Engineer: The target is the EcoEI R protein C-terminal domain-containing protein from Oscillospiraceae: MNAAKAAFSKYLNDVNLDSRQIYFVNQIVEYIVQNGMMKDLSVLQEPPFTDRGSIVEVFTDLSVWMGIRKVIEQVNANAVAA

The starting antibody Fv, numbered sequentially along each chain: VH: DVQLQESGPSLVKPSQTLSLTCSVTGDSITSGFWSWIRKFPGNRLEYMGYVDYDGDTYYNPSLKSRISITRDTSKNQYYLDLNSVTTEDTATYYCANLSGDYWGQGTLVTVSA VL: DIVLTQSPATLSVTPGNSVSLSCRASQSVGRFLHWYQQKSHESPRLLIKAASVLVSGIPSRFSGSGSGTDFTLSINSVETEDFGMYFCQQGLSDPLTFGGGTKLEIK

In silico complex, binder last:
């Protein structure tokens, strides 16, 4: 299993997200699978991350954003170390 | 009904460690992000750091190795230790959960000889 | 660190008039910009989240706009209970940072 998929799967089990927030997380996982990591967070302001209003659900809940960013940073760090 | 309350000394001498407790009721500190924020004289706010649902911490680099945030889940409390304080650390200290907009009342800590 | 610059530092207004408070970020924060009110001897209270989303229970005379680096908090028909400090806060990246504040006071 891809390390990014494993890290985000653990996060999704540790927290309660709604369906729009889960969609946002799944788009991040797909991006990282395709690109290896996500260093430039500005990509999150473009489709597909903005689809279905999912980014609004993340923006308005600071703890959800803090959790997602924490996992992105962990995945990026692990990719560099490998 | 979530409530946060700071406790600790109101006066600390320079070079000592400032230690504060945040007591949380109405929610578990094993969920979310639990922060310390301070407000200096002159109304400047500084985000100090957090302890989160996994027990992981983040510290503002401006505080470098002087800061430690810990928790005791059995007491539902989390703590701030700020080492080697100077008069520049005089501020009102808040514990907070920013996601739910829960703040303690704030406690003024004065650093003075 | 992302620096948030609020202007003006002090804004004097007669109740009933409308005001706008500015917050400018040193780099883009997208929509991760929040507004707080803090009255004397109180803890901060969240008014606006994600640049423009009004918090439940906050009066509709408050509104927010902007994205990226340039943000505005508007108060339509200021009431006497609105006087106090207003802070913007960016939530995009650590460390989370606050603006220097705007004091809203009676003219």
């Amino acid at each position: 299993m891809n390390a990014a998929k494993a890290a985000f799967s653990k996060y999704l089990n540790d927290v309660n997200l709604d369906s729009r927030q889960i969609y946002f997380v799944n788009q991040i996982v797909e991006y990282i699978v395709q690109n290896g990591m996500m260093k430039d967070l500005s990509v999150l302001q473009e489709p597909p991350f903005t689809d279905r209003g999912s980014i609004v659900e993340v923006f308005t809940d600071l703890s959800v954003w803090m959790g997602i960013r924490k996992v992105i940073e962990q995945v990026n760090a692990n990719a560099v170390a490998a | 009904d979530v409530q946060l309350q700071e406790s600790g000394p109101s006066l600390v001498k320079p070079s000592q460690t400032l230690s504060l407790t945040c007591s949380v009721t109405g929610d578990s500190i094993t969920s979310g992000f639990w922060s310390w924020i301070r407000k200096f004289p002159g109304n400047r706010l500084e985000y100090m750091g957090y302890v989160d649902y996994d027990g992981d911490t983040y510290y503002n680099p401006s505080l470098k190795s002087r800061i430690s945030i810990t928790r005791d889940t059995s007491k539902n409390q989390y703590y701030l230790d700020l080492n080697s304080v100077t008069t520049e650390d005089t501020a009102t200290y808040y514990c907070a959960n920013l996601s739910g907009d829960y703040w303690g009342q704030g406690t003024l800590v004065t650093v003075s000889a | 660190d992302i620096v948030l610059t609020q202007s003006p530092a002090t804004l004097s207004v007669t109740p009933g008039n409308s005001v706008s408070l500015s917050c400018r970020a040193s780099q883009s924060v997208g929509r991760f910009l929040h507004w707080y009110q803090q009255k004397s001897h109180e803890s901060p209270r969240l008014l606006i989240k994600a640049a423009s989303v009004l918090v439940s229970g906050i009066p509709s005379r408050f509104s927010g706009s902007g994205s990226g680096t340039d943000f505005t908090l508007s108060i339509n028909s200021v009431e006497t209970e609105d006087f106090g400090m207003y802070f913007c806060q960016q939530g995009l990246s650590d460390p989370l940072t606050f603006g220097g504040g705007t004091k809203l006071e009676i003219k």

Analyst: All structures and binding outcomes here are computational estimates, not measurements.

Engineer: In light-chain CDR-L3, Gly91's backbone hydrogen-bonds to target Trp65 and Arg69, and Asp94 salt-bridges Arg69. Is binding up, down or flat after Gly91Asp/Asp94Ala?

Analyst: Predicted down, with no reliable pose. Crowding at 91 or the missing salt bridge could be responsible.

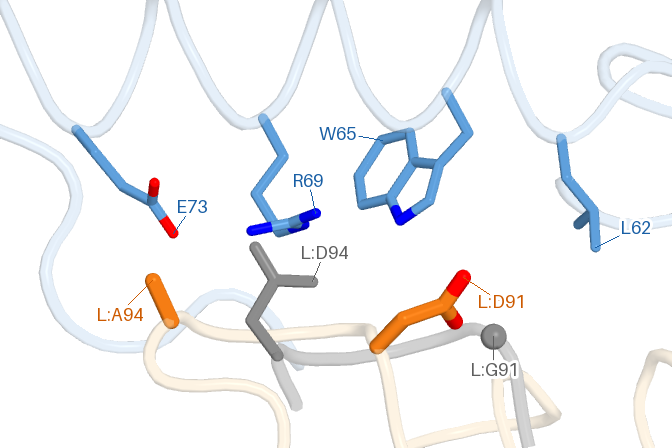
Light-chain Gly91Asp/Asp94Ala near target Trp65 and Arg69, with old side chains gray, new ones orange and target residues blue. The close-ups each come from a single predicted structure, whose polar contacts are dashed; some don't hold up in repeat predictions, and the text doesn't count them.

Engineer: Light-chain Phe32 in CDR-L1 rests against target Phe59 and Trp65. Is Phe32Gln likely to reinforce the interaction?

Analyst: No, it is predicted to undermine it severely. No convincing complex forms, perhaps because this aromatic patch loses nonpolar cover.

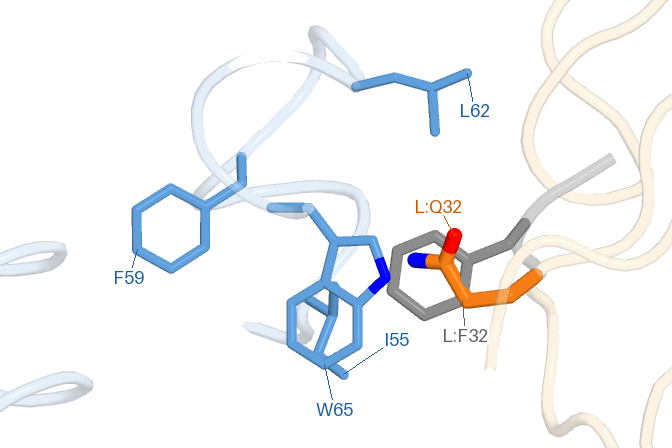
Light-chain Phe32Gln near target Phe59 and Trp65.

Engineer: Light-chain framework Lys49 touches target Thr60. Should light-chain Phe32Leu/Lys49Gln be avoided?

Analyst: Not necessarily; it's predicted neutral. The pose shifts, Leu32 meeting target Ile55, Val56 and Trp65, and Gln49 meeting Leu62. Light-chain gains may offset heavy-chain losses. The starting design remains the incumbent.

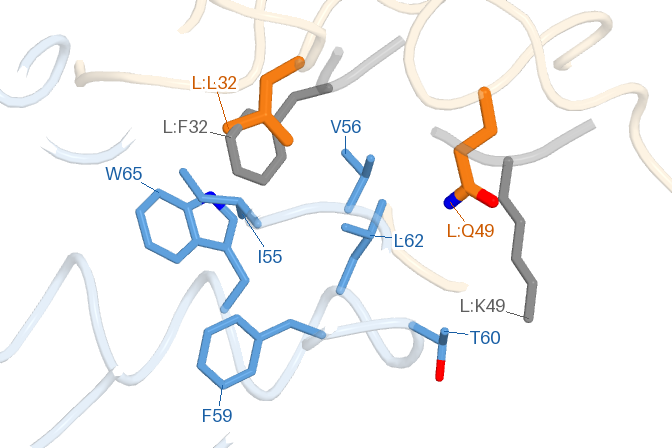
Light-chain Phe32Leu/Lys49Gln near target Ile55, Val56, Leu62 and Trp65.

Engineer: Heavy-chain Leu98 in CDR-H3 contacts target Leu62. How does heavy-chain Leu98Phe with light-chain Gly91Asp compare?

Analyst: It is predicted to bind far more weakly, with no dependable pose. Added bulk or charge near target Leu62 could explain that.

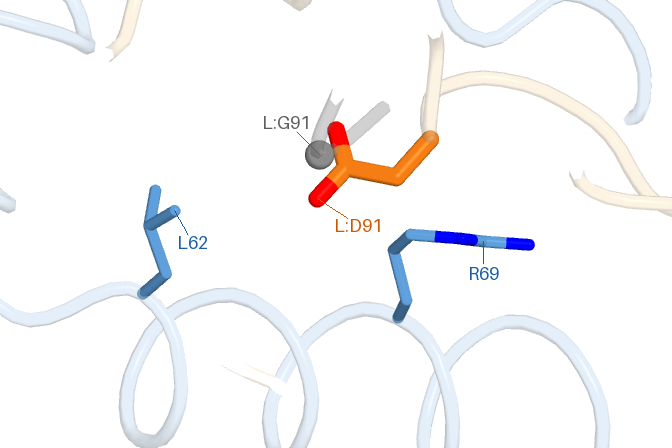
Light-chain Gly91Asp near target Leu62 and Arg69.

Engineer: Light-chain Arg31, like Phe32, lies against target Phe59. Is light-chain Arg31Tyr/Phe32Gln worth synthesizing for tighter binding?

Analyst: Yes, predicted binding improves, making this the incumbent. Tyr31 covers target Ile55 and Phe59; Gln32 contacts Phe59 and Trp65 and hydrogen-bonds to Phe59's backbone. Since Gln32 alone fares badly, tyrosine probably supplies the aromatic cover that lets it work.

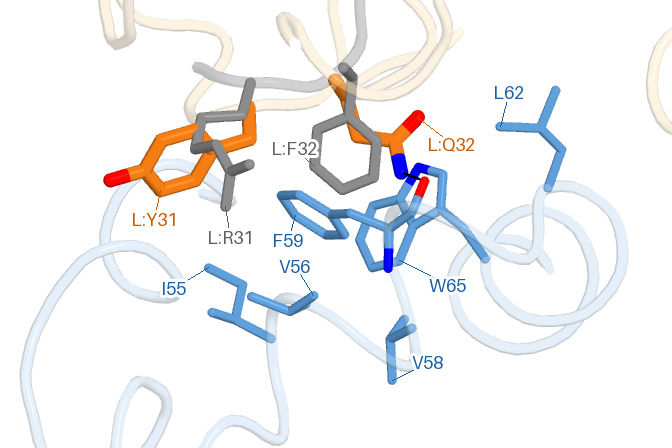
Light-chain Arg31Tyr/Phe32Gln near target Ile55, Phe59 and Trp65.

Engineer: Light-chain Gln89 in CDR-L3 has no consistent contact, while Asp94 pairs with target Arg69 near the like-charged Glu73. Up, down or flat after Gln89Lys/Asp94Asn?

Analyst: Down, by prediction. The pose moves, with Lys89 only grazing target Leu62 and Asn94 grazing Met66. Little seems to replace the salt bridge.

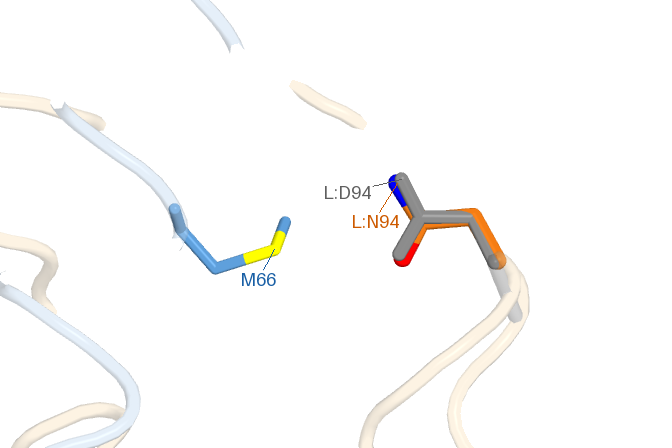
Light-chain Asp94Asn near target Met66, with the old binder overlaid on the new pose.

Engineer: Heavy-chain Asp52 in CDR-H2 salt-bridges target Lys70. Would Asp52Gln with light-chain Asp94Leu reinforce the interaction?

Analyst: No, it is predicted to weaken. Leu94 contacts target Met66 and Arg69, but Gln52 hardly reaches Lys70, and heavy-chain Asp54 loses target Lys10. Losing several charge pairs probably outweighs the new packing.

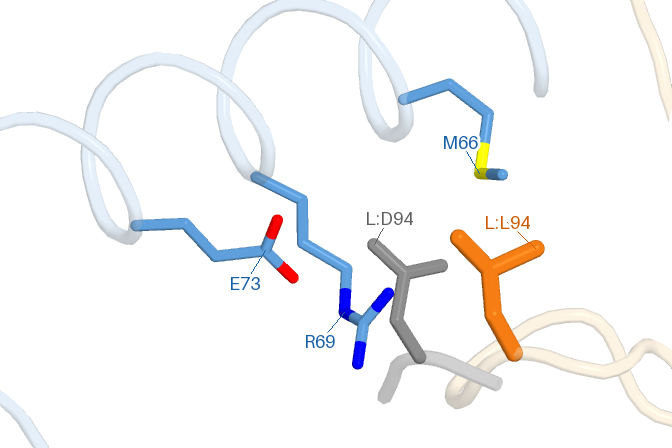
Light-chain Asp94Leu near target Met66 and Arg69.

Engineer: Should light-chain Asp94Asn alone, removing the charge facing target Arg69, be avoided?

Analyst: Yes, predicted binding drops. Asn94 hydrogen-bonds to target Glu73 instead, apparently a poor trade for engaging Arg69.

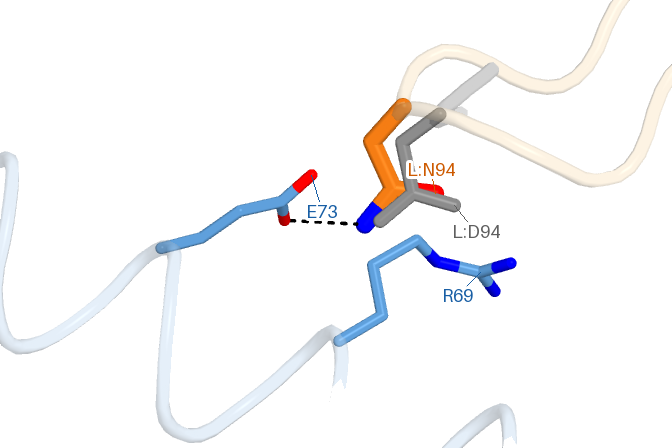
Light-chain Asp94Asn near target Arg69 and Glu73.

Engineer: And how does light-chain Asp94Pro compare with the incumbent?

Analyst: It is predicted to bind about equally, so Asp94 stays. Proline lies against target Arg69, suggesting that packing and perhaps a stiffer loop can replace the salt bridge.

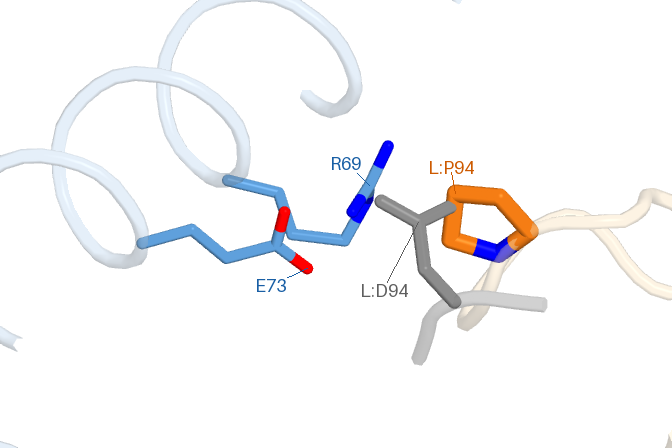
Light-chain Asp94Pro near target Arg69 and Glu73.

Engineer: Light-chain Leu92 in CDR-L3 contacts target Leu41 and Trp65, with a backbone hydrogen bond to Trp65. Is Leu92Met worth making?

Analyst: Yes, predicted binding rises, and it becomes the incumbent. Met92 keeps those contacts and adds a backbone hydrogen bond to target Arg69. Its flexible, unbranched side chain may let the loop settle better.

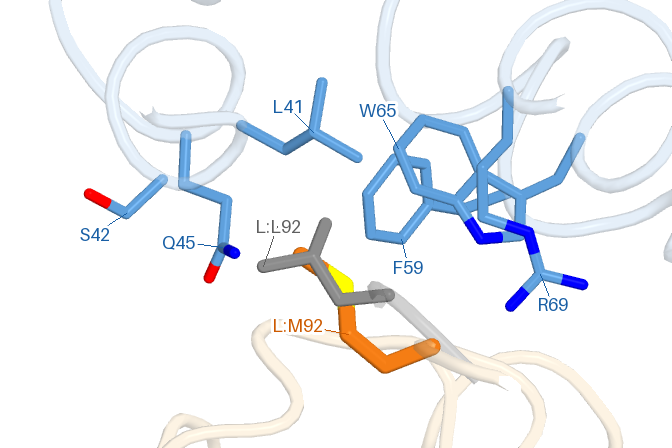
Light-chain Leu92Met near target Leu41, Trp65 and Arg69.

Engineer: Heavy-chain Ser99 in CDR-H3 hydrogen-bonds to target Asp61 and Ser63. Up, down or flat after Ser99Phe?

Analyst: Sharply down in the prediction, with no credible pose. The ring cannot make those bonds and is probably too large.

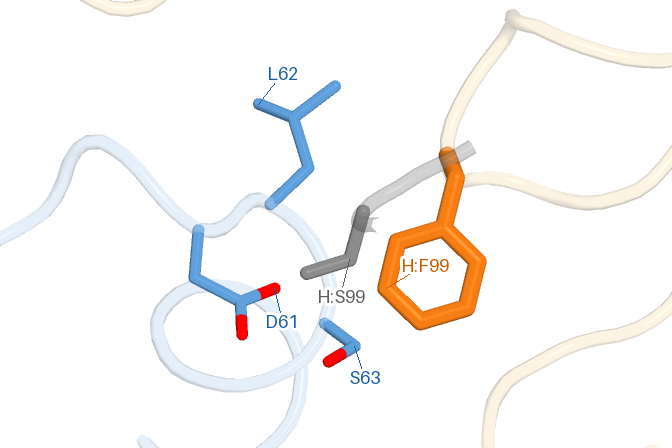
Heavy-chain Ser99Phe near target Asp61 and Ser63.

Engineer: Light-chain Leu96 in CDR-L3 touches target Met66. Would Leu96Glu with heavy-chain Ser99Asp reinforce the interaction?

Analyst: No, the predicted loss is large and the pose uncertain. Asp99 could repel target Asp61, and Glu96 would put charge against nonpolar Met66; either might suffice.

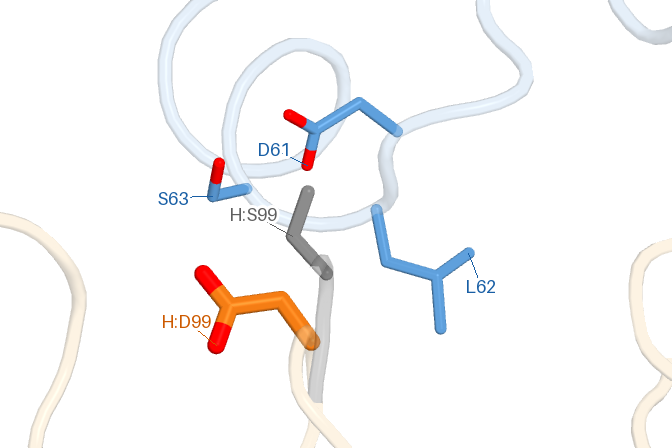
Heavy-chain Ser99Asp near target Asp61 and Ser63.

Engineer: Should heavy-chain Leu98Pro, at the contact with target Leu62, be avoided?

Analyst: Yes, modelled binding falls. Pro98 touches target Leu62 and Met66, but light-chain Tyr31 and Gln32 lose their packing against Phe59. Proline may reshape the loop and displace the target.

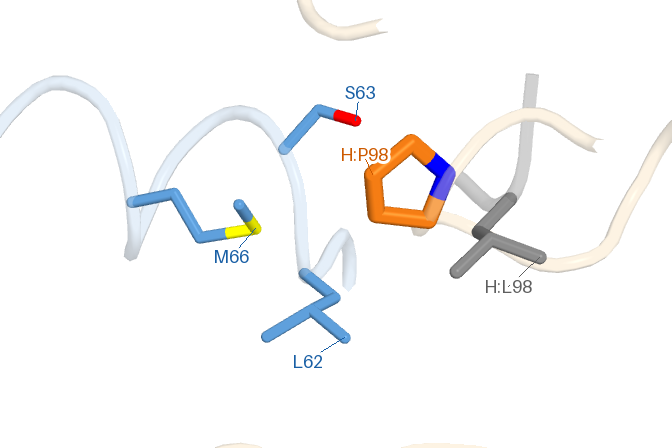
Heavy-chain Leu98Pro near target Leu62 and Met66.

Engineer: Light-chain Lys49 touches target Thr60, and Gly91's backbone bonds to Trp65. How does Lys49Ser/Gly91Ser compare?

Analyst: It is predicted to bind more tightly and becomes the incumbent. Ser49 keeps target Thr60, while Ser91 contacts Leu62 and makes backbone hydrogen bonds to Trp65 and Arg69. Small side chains may fit snugly here, though neither substitution can be credited alone.

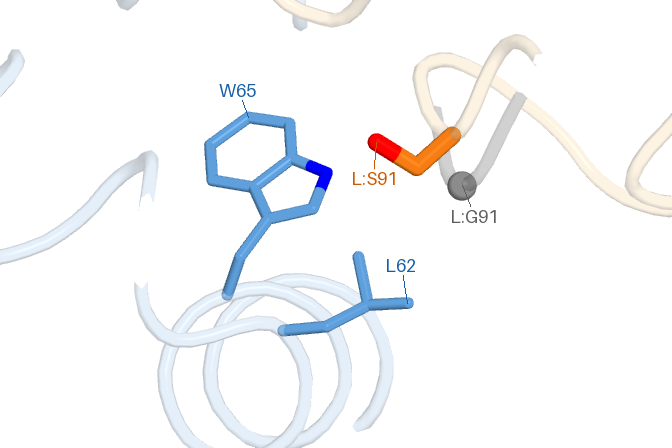
Light-chain Gly91Ser near target Leu62 and Trp65.

Engineer: Heavy-chain Ser99 now bonds to target Asp61 and touches Leu62 and Ser63; light-chain Gly30 in CDR-L1 skims Gln45. Is heavy-chain Ser99Ala with light-chain Gly30Thr worth synthesizing?

Analyst: No, it is expected to bind much worse. Ala99 loses the hydrogen bond. Thr30 reaches target Ser42 and Gln45, but light-chain Tyr31 and Gln32 lose their hold on Gln45. Either change could be costly.

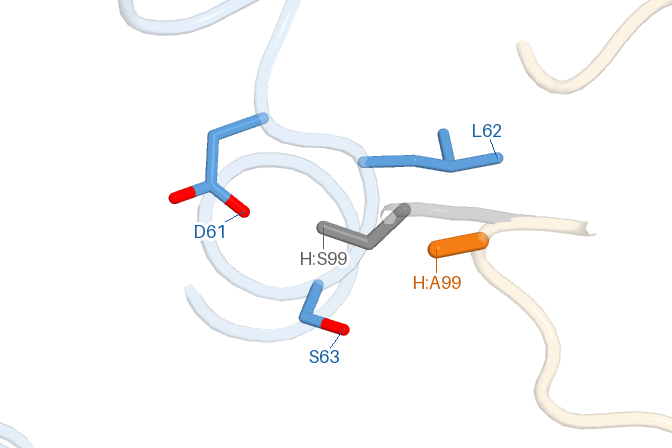
Heavy-chain Ser99Ala near target Asp61, Leu62 and Ser63.

Engineer: Light-chain Ala50 in CDR-L2 sits against target Phe59 and Thr60, and Asp94 still pairs with Arg69. Up, down or flat after Ala50Ser/Asp94Ser?

Analyst: Predicted steeply down. Ser50 only brushes target Val56 and Phe59, and Ser94 hydrogen-bonds to Arg69. Looser packing and the lost charge may both contribute.

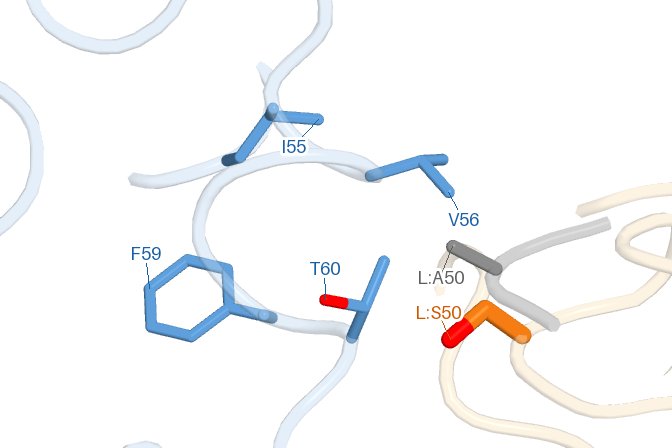
Light-chain Ala50Ser near target Val56, Phe59 and Thr60.

Engineer: Heavy-chain Gly32 in CDR-H1 grazes target Ser63, and Tyr50 in CDR-H2 presses on Met66. Would Gly32Ala/Tyr50Leu reinforce the interaction?

Analyst: No, it is predicted to weaken greatly. Ala32 adds little, Leu50 scarcely reaches target Met66, and heavy-chain Ser99 loses packing. Leucine may be too short, though alanine could also disturb its loop.

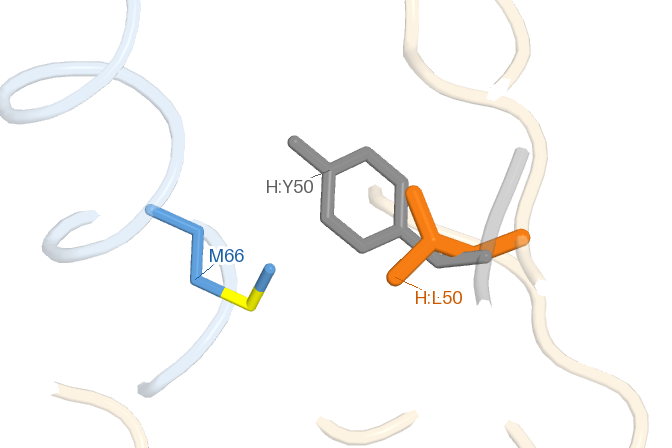
Heavy-chain Tyr50Leu near target Met66.

Engineer: Should light-chain Gly30Tyr, at the faint contact with target Gln45, be avoided?

Analyst: Yes, predicted binding drops heavily. Tyr30 contacts target Gln45, but light-chain Tyr31 loses its backbone bond there, and Gln32 loses Gln45 and its hydrogen bond to Trp65. The threonine mutant shows the same losses, suggesting that glycine leaves its neighbours room.

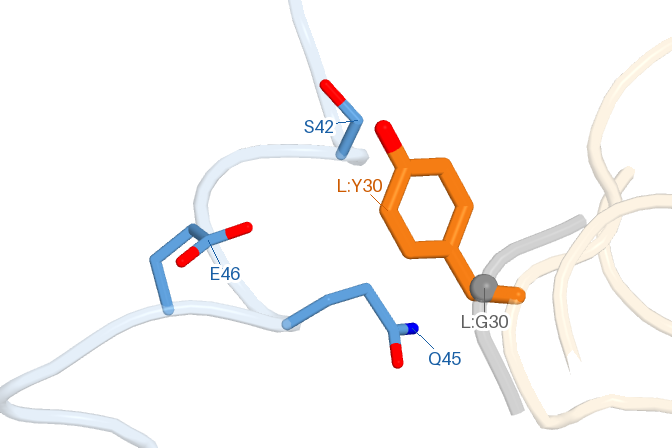
Light-chain Gly30Tyr near target Ser42 and Gln45.

Engineer: Which design is best overall?

Analyst: The one carrying light-chain Arg31Tyr/Phe32Gln/Lys49Ser/Gly91Ser/Leu92Met, with a confidently modelled interface and far better predicted binding than the start: VH: DVQLQESGPSLVKPSQTLSLTCSVTGDSITSGFWSWIRKFPGNRLEYMGYVDYDGDTYYNPSLKSRISITRDTSKNQYYLDLNSVTTEDTATYYCANLSGDYWGQGTLVTVSA VL: DIVLTQSPATLSVTPGNSVSLSCRASQSVGYQLHWYQQKSHESPRLLISAASVLVSGIPSRFSGSGSGTDFTLSINSVETEDFGMYFCQQSMSDPLTFGGGTKLEIK

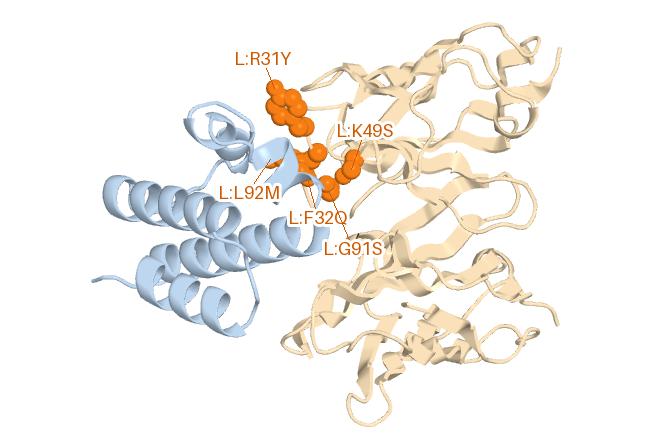
The final complex, target pale blue and binder pale orange, with changed side chains as orange spheres.

Engineer: What does this target want from a binder?

Analyst: The predictions favor light-chain Tyr31 paired with Gln32 over target Ile55, Phe59 and Trp65, and flexible, nonpolar Met92 against Leu41. They favor small light-chain residues at 30, 49, 50 and 91, and aspartate or proline at 94 facing target Arg69.

On the heavy chain, they favor keeping Ser99's small hydroxyl by target Asp61, Leu98 against Leu62, aromatic Phe33 and Tyr50 against Met66, and Asp52, Asp54 and Asp56 around Lys70.

They disfavor bulk at light-chain 30 or heavy-chain 99, proline at heavy-chain 98, asparagine at light-chain 94, and light-chain Gln32 without Tyr31. New acids at light-chain 91 or 96 or heavy-chain 99 also look unfavorable, though that evidence comes only from paired substitutions.